The target was glycine cleavage system H protein from Apibacter.

Target sequence: MNIPSELLYSSKHIWIKIEGVTAHIGITDYAQKQLGDIIYVDINCIGGKLKIDEVFGTLEAIKTVSDLFMPINGKVLELNQELENLPTLVNTDPYGKGWIIKIELQDTTIDHLFNAEKYKELVN

Starting nanobody, numbered sequentially along the chain: QVQLVESGGGLVRTGGSLRLSCAASGSTSRILATKWYRQAPGLQREWIATIFRNGSVEYASSVEGRFTGSRENEETVYLYLNNLEPEDTAVYYCEVLYEGTLDSYWGQGTQVTVSS

Predicted complex (target, then binder):
């Protein structure tokens, strides 16, 4: 189970990599293992400002569809277009090429987020 | 199907105490954590505590020192509300996170009203 020490994590299994005023967002290695192979990633919120816990998209696996919950207040700048043709990047490289959206931060509300140590406590 | 039942709300005076409970049923999956939230009229829902499977608890700063969470067993947690103030008046909700899904489940809430 890979849980990079430099990222933040939500209880909904979303990782956040903050890079100045922007962040990359995806699902954790734990989450992709629970879902199995991803067939489809549906993101239709580009340009939208979303609040913590709003749904920003869905993941379709073979037996289930799961909502993706916004981990931080942000405006959605980009989606990862590679996931259209190769959604299993979410499985094989969840913290790298499997990123899902890039956002612009709207504020600094992060008290609800976990560091890697606390996220490991959640999922173990 | 999964069901969550909050209970223990009521009317209390300032300085009073209540014990809320959240009981989950209907799933064979492990519960990873149970979270408590509250929502006062006209305000956004506020996270107040997370009770992990191992029994450890994280609190929002707004309630730390006054509220205490505990895990009774795998399905049931408590939230002890002490030294209540009128500002604690809200509907209190629990949310349960299960292993094996990214979805979470919510109860219908229990009303806490603190009179001055």
């Amino acid at each position: 189970m890979n849980i990079p020490s430099e990222l933040l994590y939500s209880s909904k299994h979303i990782w956040i990599k903050i890079e100045g005023v922007t962040a990359h967002i995806g699902i954790t290695d734990y989450a992709q293992k629970q879902l199995g192979d991803i067939i489809y990633v549906d993101i239709n919120c580009i340009g939208g400002k979303l609040k913590i816990d709003e749904v920003f998209g869905t993941l379709e696996a073979i037996k289930t569809v799961s909502d993706l919950f916004m981990p931080i207040n942000g405006k959605v700048l980009e989606l990862n277009q590679e996931l259209e043709n190769l959604p299993t990047l979410v499985n094989t490289d969840p913290y790298g090429k499997g990123w899902i959206i890039k956002i612009e931060l709207q504020d600094t509300t992060i008290d609800h987020l976990f560091n890697a140590e606390k996220y490991k406590e959640l999922v173990n | 199907q999964v069901q969550l039942v909050e209970s223990g709300g009521g009317l209390v005076r300032t300085g009073g105490s209540l014990r809320l409970s959240c009981a989950a049923s209907g799933s064979t999956s492990r519960i990873l954590a149970t979270k408590w939230y509250r929502q006062a009229p006209g305000l956004q829902r506020e996270w107040i505590a997370t009770i992990f499977r191992n029994g450890s608890v994280e609190y929002a700063s707004s309630v730390e020192g006054r509220f205490t969470g505990s895990r009774e067993n795998e399905e049931t947690v408590y939230l002890y509300l002490n030294n209540l103030e009128p500002e604690d008046t809200a509907v209190y909700y629990c949310e349960v996170l299960y292993e094996g899904t990214l979805d979470s489940y919510w109860g219908q809430g229990t009303q806490v009203t603190v009179s001055s």

All structures and outcomes below came from computational prediction, and none was measured at the bench.

## Mutant 1: positions 54 and 100

The replacements p.Asn54His in CDR2 and p.Gly100Tyr in CDR3 were predicted to weaken binding. In the parent sequence, Asn54 hydrogen-bonded to and packed against target Glu121, while the Gly100 backbone hydrogen-bonded to target Gln34. The mutant could not be placed reliably, perhaps because a new ring disturbed one of these bonds.

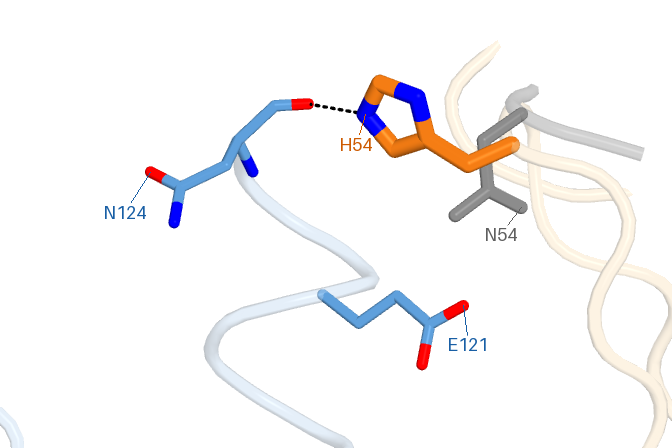
The p.Asn54His site with target Glu121 and Asn124, showing the old side chain in gray, the new in orange and target residues in blue. In every panel, a dashed line is a polar contact in that particular model; the description keeps to bonds found in a majority of the models.

## Mutant 2: positions 52 and 99

With p.Phe52Ile in CDR2 and p.Glu99Asp in CDR3, predicted binding was essentially unchanged. Phe52 had packed against target Phe114, Glu121 and Leu122; the smaller isoleucine only grazed the first two. Asp99 hydrogen-bonded to target Tyr30, which glutamate had merely brushed. Binder Tyr37 gained a hydrogen bond to target Asp53, but Gly100 lost its own. Gains and losses may have canceled, and the parent sequence was kept.

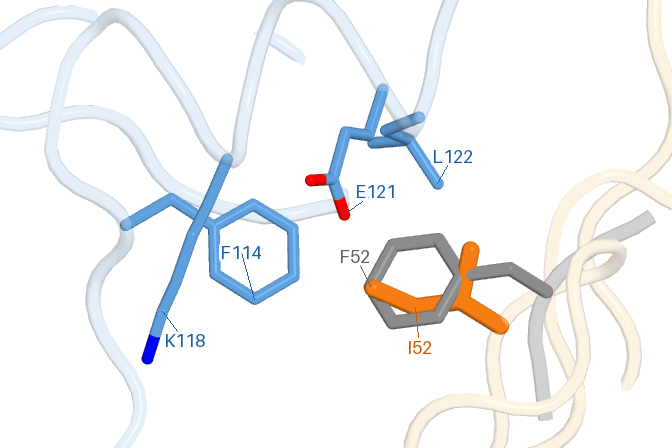
The p.Phe52Ile site with target Phe114, Lys118, Glu121 and Leu122.

## Mutant 3: positions 32 and 97

Combining p.Leu32Thr in CDR1 with p.Leu97Tyr in CDR3 made the nanobody less likely to bind, by the model. Leu32 had lightly touched target His13, Tyr30 and Leu122, and Leu97 had packed against target Ser11 and Lys12. No dependable complex emerged. Tyrosine may have fitted poorly against that target loop, or threonine removed useful nonpolar surface.

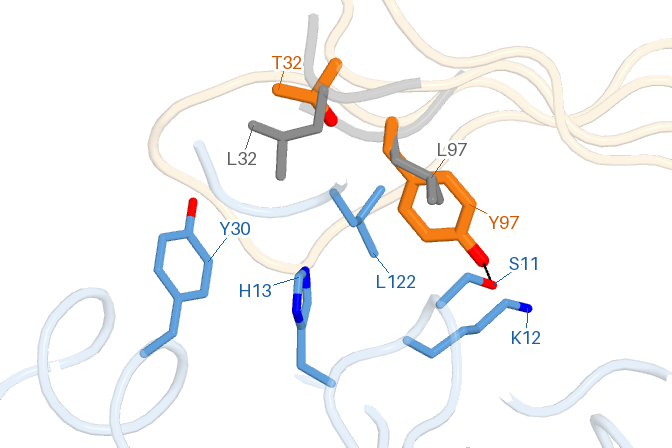
The p.Leu97Tyr and p.Leu32Thr sites with target Ser11, Lys12, His13, Tyr30 and Leu122.

## Mutant 4: positions 53 and 103

Together, p.Arg53Tyr in CDR2 and p.Asp103Tyr in CDR3 were expected to hurt binding. Arg53 had hydrogen-bonded to the backbone of Asn124, the target's last residue, whereas Asp103 had no consistent partner. The mutant's position was uncertain, but losing a long, flexible hydrogen-bond donor offered one explanation.

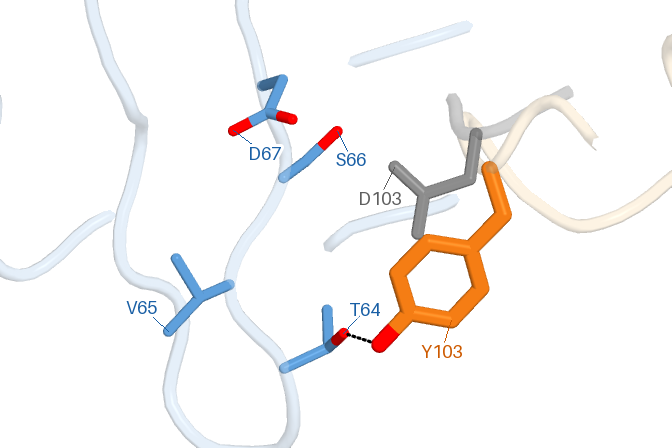
The p.Asp103Tyr site with target Thr64, Val65, Ser66 and Asp67.

## Mutant 5: positions 52 and 53

The neighboring CDR2 replacements p.Phe52Tyr and p.Arg53Phe lowered the modelled likelihood of binding. The first added a hydroxyl to the ring that had packed against target Phe114 and Leu122. The second removed the side chain that had donated a hydrogen bond to target Asn124. Either could explain why no convincing arrangement was found.

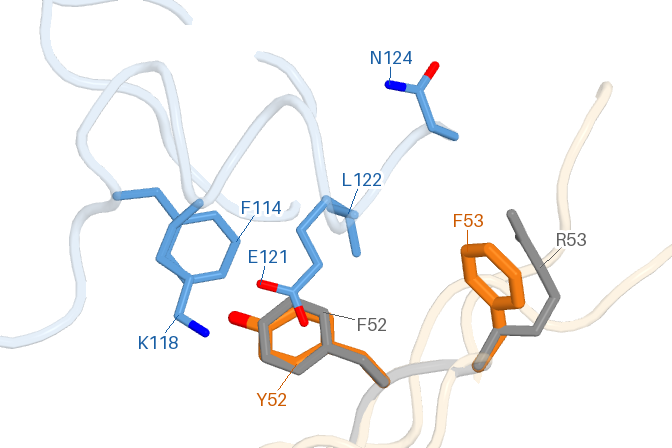
The p.Phe52Tyr and p.Arg53Phe sites, overlaid on the parent's pose, with target Phe114, Glu121, Leu122 and Asn124.

## Mutant 6: positions 53 and 102

Binding was predicted to weaken when p.Arg53Tyr was paired with p.Leu102Trp in CDR3. Leu102 had nestled among target His13, Ala31, Leu35 and Ser66, between a helix and nearby strands. Tryptophan may have been too large there, but the mutant had no trustworthy pose and also lacked Arg53, so the cause remained open.

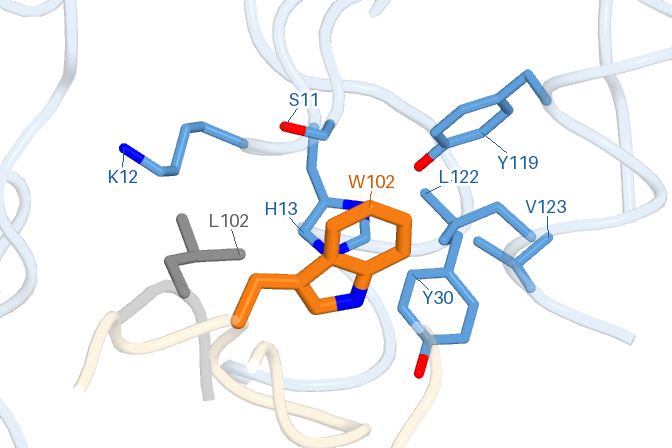
The p.Leu102Trp site, overlaid on the parent's pose, with target Lys12, His13, Tyr30 and Leu122.

## Mutant 7: positions 32 and 95

A mutant carrying p.Leu32Ile in CDR1 and p.Glu95Phe in CDR3 was less likely to bind, by the model. The first was a conservative change at a marginal contact. The second removed the charge that had formed a salt bridge with target Lys12, making it the likelier reason that the complex was poorly defined.

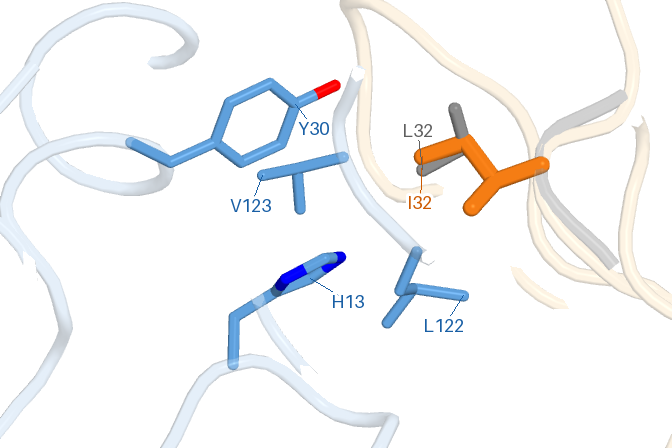
The p.Leu32Ile site, overlaid on the parent's pose, with target His13, Tyr30, Leu122 and Val123.

## Mutant 8: positions 99 and 102

In CDR3, p.Glu99Ser with p.Leu102Phe was expected to hurt binding. Glu99 had made only glancing contact with target Tyr30, and phenylalanine preserved the hydrophobic character of the residue facing target Ala31 and Leu35. The model nevertheless settled on no clear pose, which the old contacts did not explain.

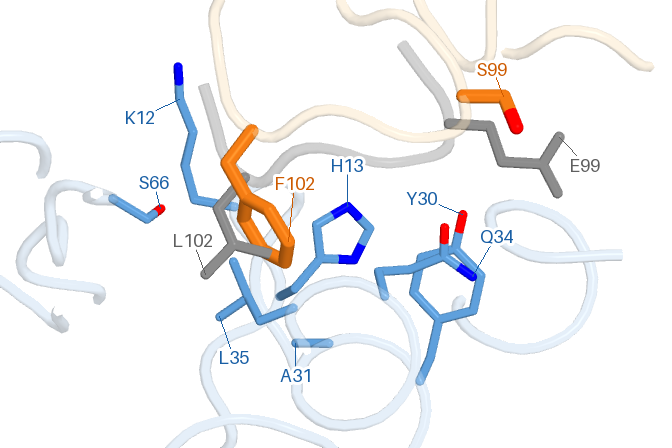
The p.Leu102Phe and p.Glu99Ser sites with target His13, Tyr30, Ala31, Leu35 and Ser66.

## Mutant 9: positions 52 and 104

Pairing p.Phe52Tyr with p.Ser104Thr in CDR3 weakened predicted binding. Ser104 had scarcely reached target Lys12. As in mutant 5, tyrosine at 52 accompanied an unreliable placement, suggesting that a hydroxyl was unwelcome near target Phe114 and Leu122, although it was never tested alone.

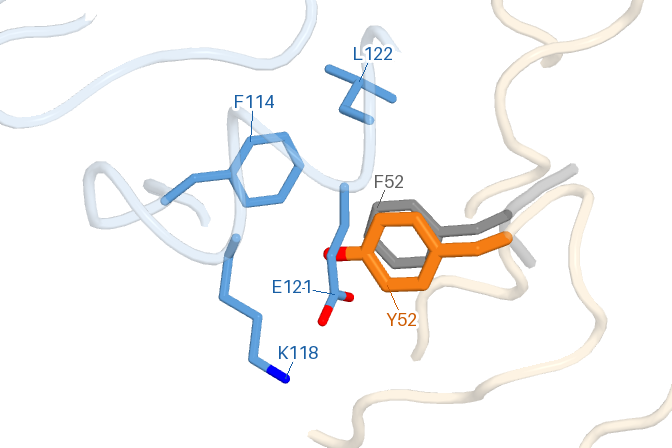
The p.Phe52Tyr site with target Phe114, Lys118, Glu121 and Leu122.

## Mutant 10: positions 56 and 100

The model rated binding less likely after p.Ser56Met in CDR2 and p.Gly100Lys in CDR3. Methionine could not reproduce the hydrogen bond from Ser56 to target Glu121, and lysine may have restricted the backbone that had bonded to target Gln34. The mutant's own contacts could not be established.

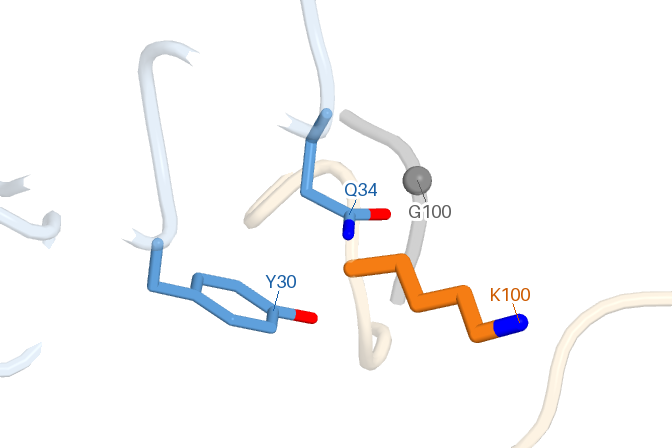
The p.Gly100Lys site, overlaid on the parent's pose, with target Tyr30 and Gln34.

## Mutant 11: positions 30 and 95

The replacements p.Arg30Leu in CDR1 and p.Glu95Tyr were predicted to weaken binding. Arg30 had only skimmed target Asn124, whereas Glu95 had paired with target Lys12. No credible complex formed in the model, consistent with a neutral ring being a poor substitute for that carboxylate.

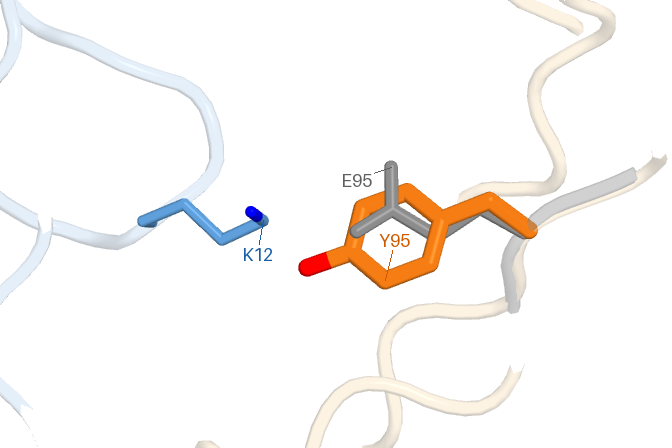
The p.Glu95Tyr site, overlaid on the parent's pose, with target Lys12.

## Mutant 12: positions 58 and 95

Introducing p.Glu58Trp in CDR2 alongside p.Glu95Tyr was expected to hurt binding. Glu58 had packed against target Lys118 and formed a salt bridge with it, so this mutant gave up both ion pairs and had no well-supported pose. Because Tyr95 was also present in mutant 11, tryptophan could not be singled out. The starting nanobody remained the parent sequence.

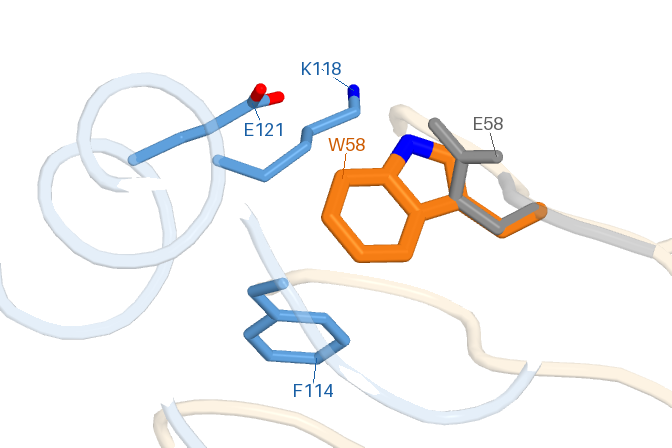
The p.Glu58Trp site, overlaid on the parent's pose, with target Phe114, Lys118 and Glu121.

## Mutant 13: positions 52 and 58

The CDR2 replacements p.Phe52Leu and p.Glu58Met were predicted to strengthen binding greatly. Leu52 packed against target Phe114 and Lys118, where phenylalanine had met Phe114, Glu121 and Leu122. Met58 gave up the salt bridge but lay against target His112, Phe114 and Lys118. In the binder's framework, Tyr37 gained a hydrogen bond to target Asp53, and Gln44 packed against target Lys51.

A lysine offers a hydrocarbon stem as well as a charge, and covering that stem and Phe114 with nonpolar side chains may have outweighed the lost ion pair. Both replacements were carried forward as the new parent sequence.

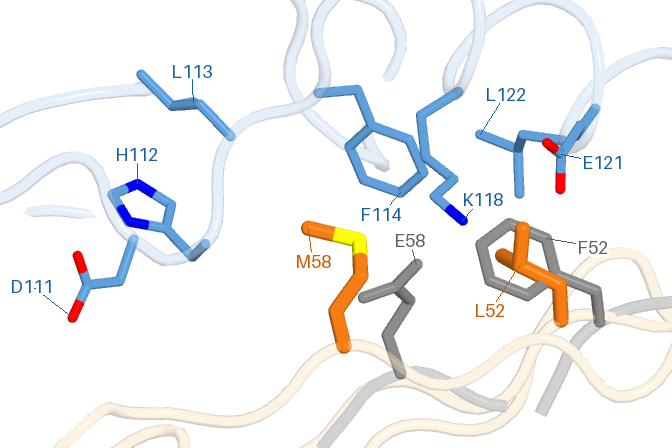
The p.Phe52Leu and p.Glu58Met sites with target His112, Phe114, Lys118, Glu121 and Leu122.

## Mutant 14: positions 30 and 95

With p.Arg30Lys and p.Glu95Asp, the nanobody was far less likely to bind, by the model. In the new parent sequence, Arg30 hydrogen-bonded to the backbone of target Asn124; lysine made only faint contact. Asp95 retained the salt bridge to target Lys12, but binder Leu52 lost its packing against target Lys118. Both charges were conserved, so side-chain reach and shape probably mattered too.

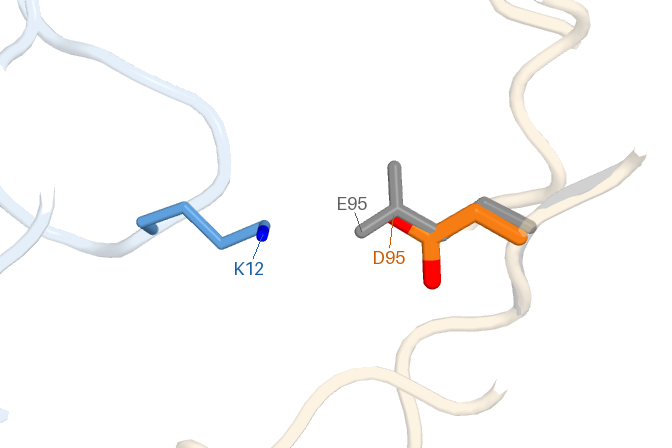
The p.Glu95Asp site with target Lys12.

## Mutant 15: positions 97 and 102

Predicted binding weakened sharply with p.Leu97Pro and p.Leu102Phe. Pro97 kept contact with target Ser11 but lost Lys12, while Phe102 kept target Ala31, Leu35 and Ser66 but lost His13. Binder Leu32 gained packing against target Leu122, and Leu52 lost its contact with target Lys118. Proline's constrained backbone may have reshaped CDR3.

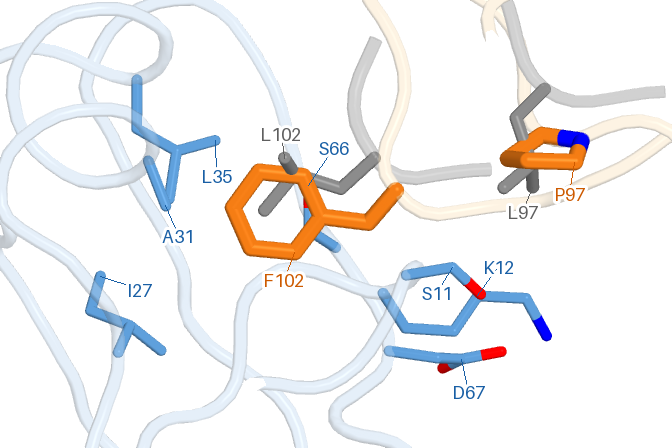
The p.Leu102Phe and p.Leu97Pro sites with target Ser11, Lys12, Ala31, Leu35 and Ser66.

## Mutant 16: positions 30 and 95

The combination of p.Arg30His and p.Glu95Gln was expected to hurt binding severely, and it yielded no reliable pose. Histidine lacked the reach of the arginine that had bonded to target Asn124. Glutamine preserved glutamate's size but not its charge, again pointing to a role for the salt bridge with target Lys12.

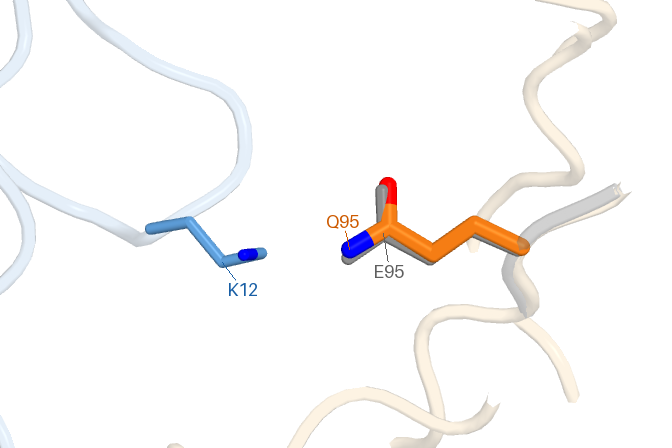
The p.Glu95Gln site, overlaid on the parent's pose, with target Lys12.

## Mutant 17: positions 102 and 104

In CDR3, p.Leu102Phe with p.Ser104Gly was predicted to strengthen binding. Phe102 retained leucine's contacts with target His13, Ala31, Leu35 and Ser66, and Gly104, like serine, only grazed target Lys12. Binder Asp103 now packed against target Phe69, though it also approached the like-charged target Asp67.

Phe102 had fared poorly in mutants 8 and 15, so its value seemed to depend on its surroundings. Glycine may have given the loop freedom to seat the ring. The pair was adopted into the parent sequence.

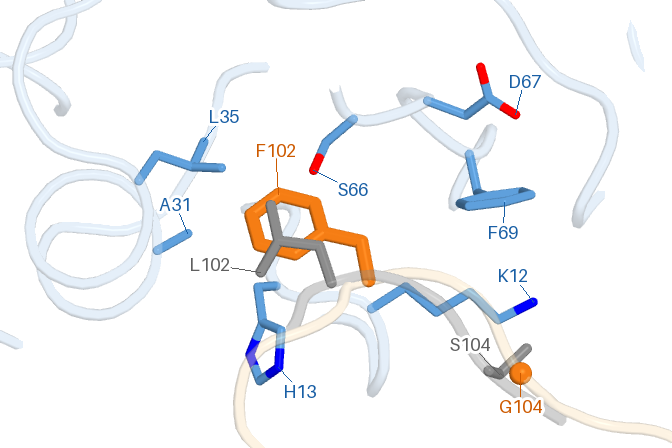
The p.Leu102Phe and p.Ser104Gly sites with target His13, Ala31, Leu35, Ser66, Asp67 and Phe69.

## Mutant 18: positions 30 and 53

After p.Arg30Gly and p.Arg53Lys, binding was less likely, by the model. Gly30 lost arginine's light contact with target Val123 and Asn124. Lys53 merely brushed target Leu122 and Asn124, without arginine's hydrogen bond to the Asn124 backbone. Positive charge alone apparently did not secure that bond, and the parent sequence was retained.

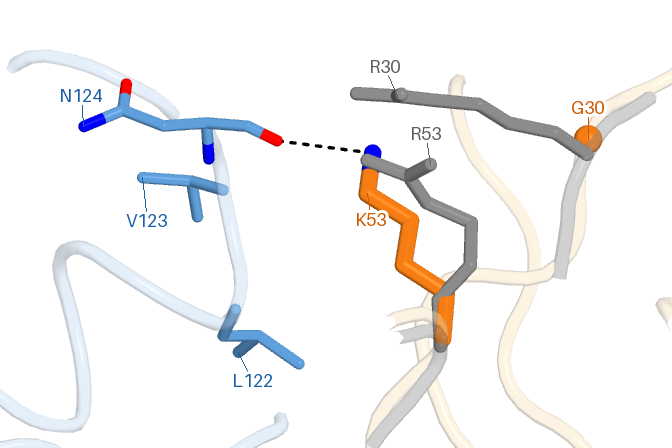
The p.Arg53Lys and p.Arg30Gly sites with target Leu122, Val123 and Asn124.

## The resulting design

Mutant 17 was the best overall, carrying p.Phe52Leu, p.Glu58Met, p.Leu102Phe and p.Ser104Gly. Its interface was modelled with confidence, and it was predicted to be far more likely to bind than the starting nanobody.

Final sequence: QVQLVESGGGLVRTGGSLRLSCAASGSTSRILATKWYRQAPGLQREWIATILRNGSVMYASSVEGRFTGSRENEETVYLYLNNLEPEDTAVYYCEVLYEGTFDGYWGQGTQVTVSS

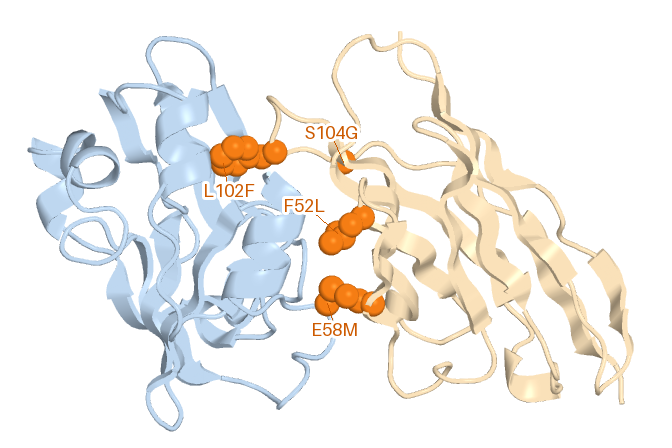
The final complex, with the target in pale blue, the binder in pale orange and the side chains that differ from the start as orange spheres.

The predictions favored nonpolar packing in two regions. Binder Leu52 and Met58, flexible and nonaromatic, covered target Phe114 and Lys118. Phe102, accompanied by Gly104, lay among target His13, Ala31, Leu35 and Ser66. Further packing came from binder Leu97 against target Ser11 and Lys12, and framework Trp47 against target Asp111 and His112.

Around these contacts, the predictions favored keeping glutamate at 95 for target Lys12 and arginine at 53 for the target Asn124 backbone. Small polar residues suited 54 and 56, which finally hydrogen-bonded to target Glu121 and Lys118, respectively. Binder Lys35 and Tyr37 supplied hydrogen bonds to target Ser11 and Asp53.

Mutants were predicted to bind less well when they replaced Arg30, Arg53, Glu95, Leu97 or Gly100, or introduced tyrosine at 52 or tryptophan at 58 or 102. Since replacements always came in pairs, these were cautions rather than individually established effects. Overall, the predictions favored well-fitted hydrophobic side chains on the target's nonpolar surfaces, and disfavored trading the surrounding polar contacts for aromatic bulk.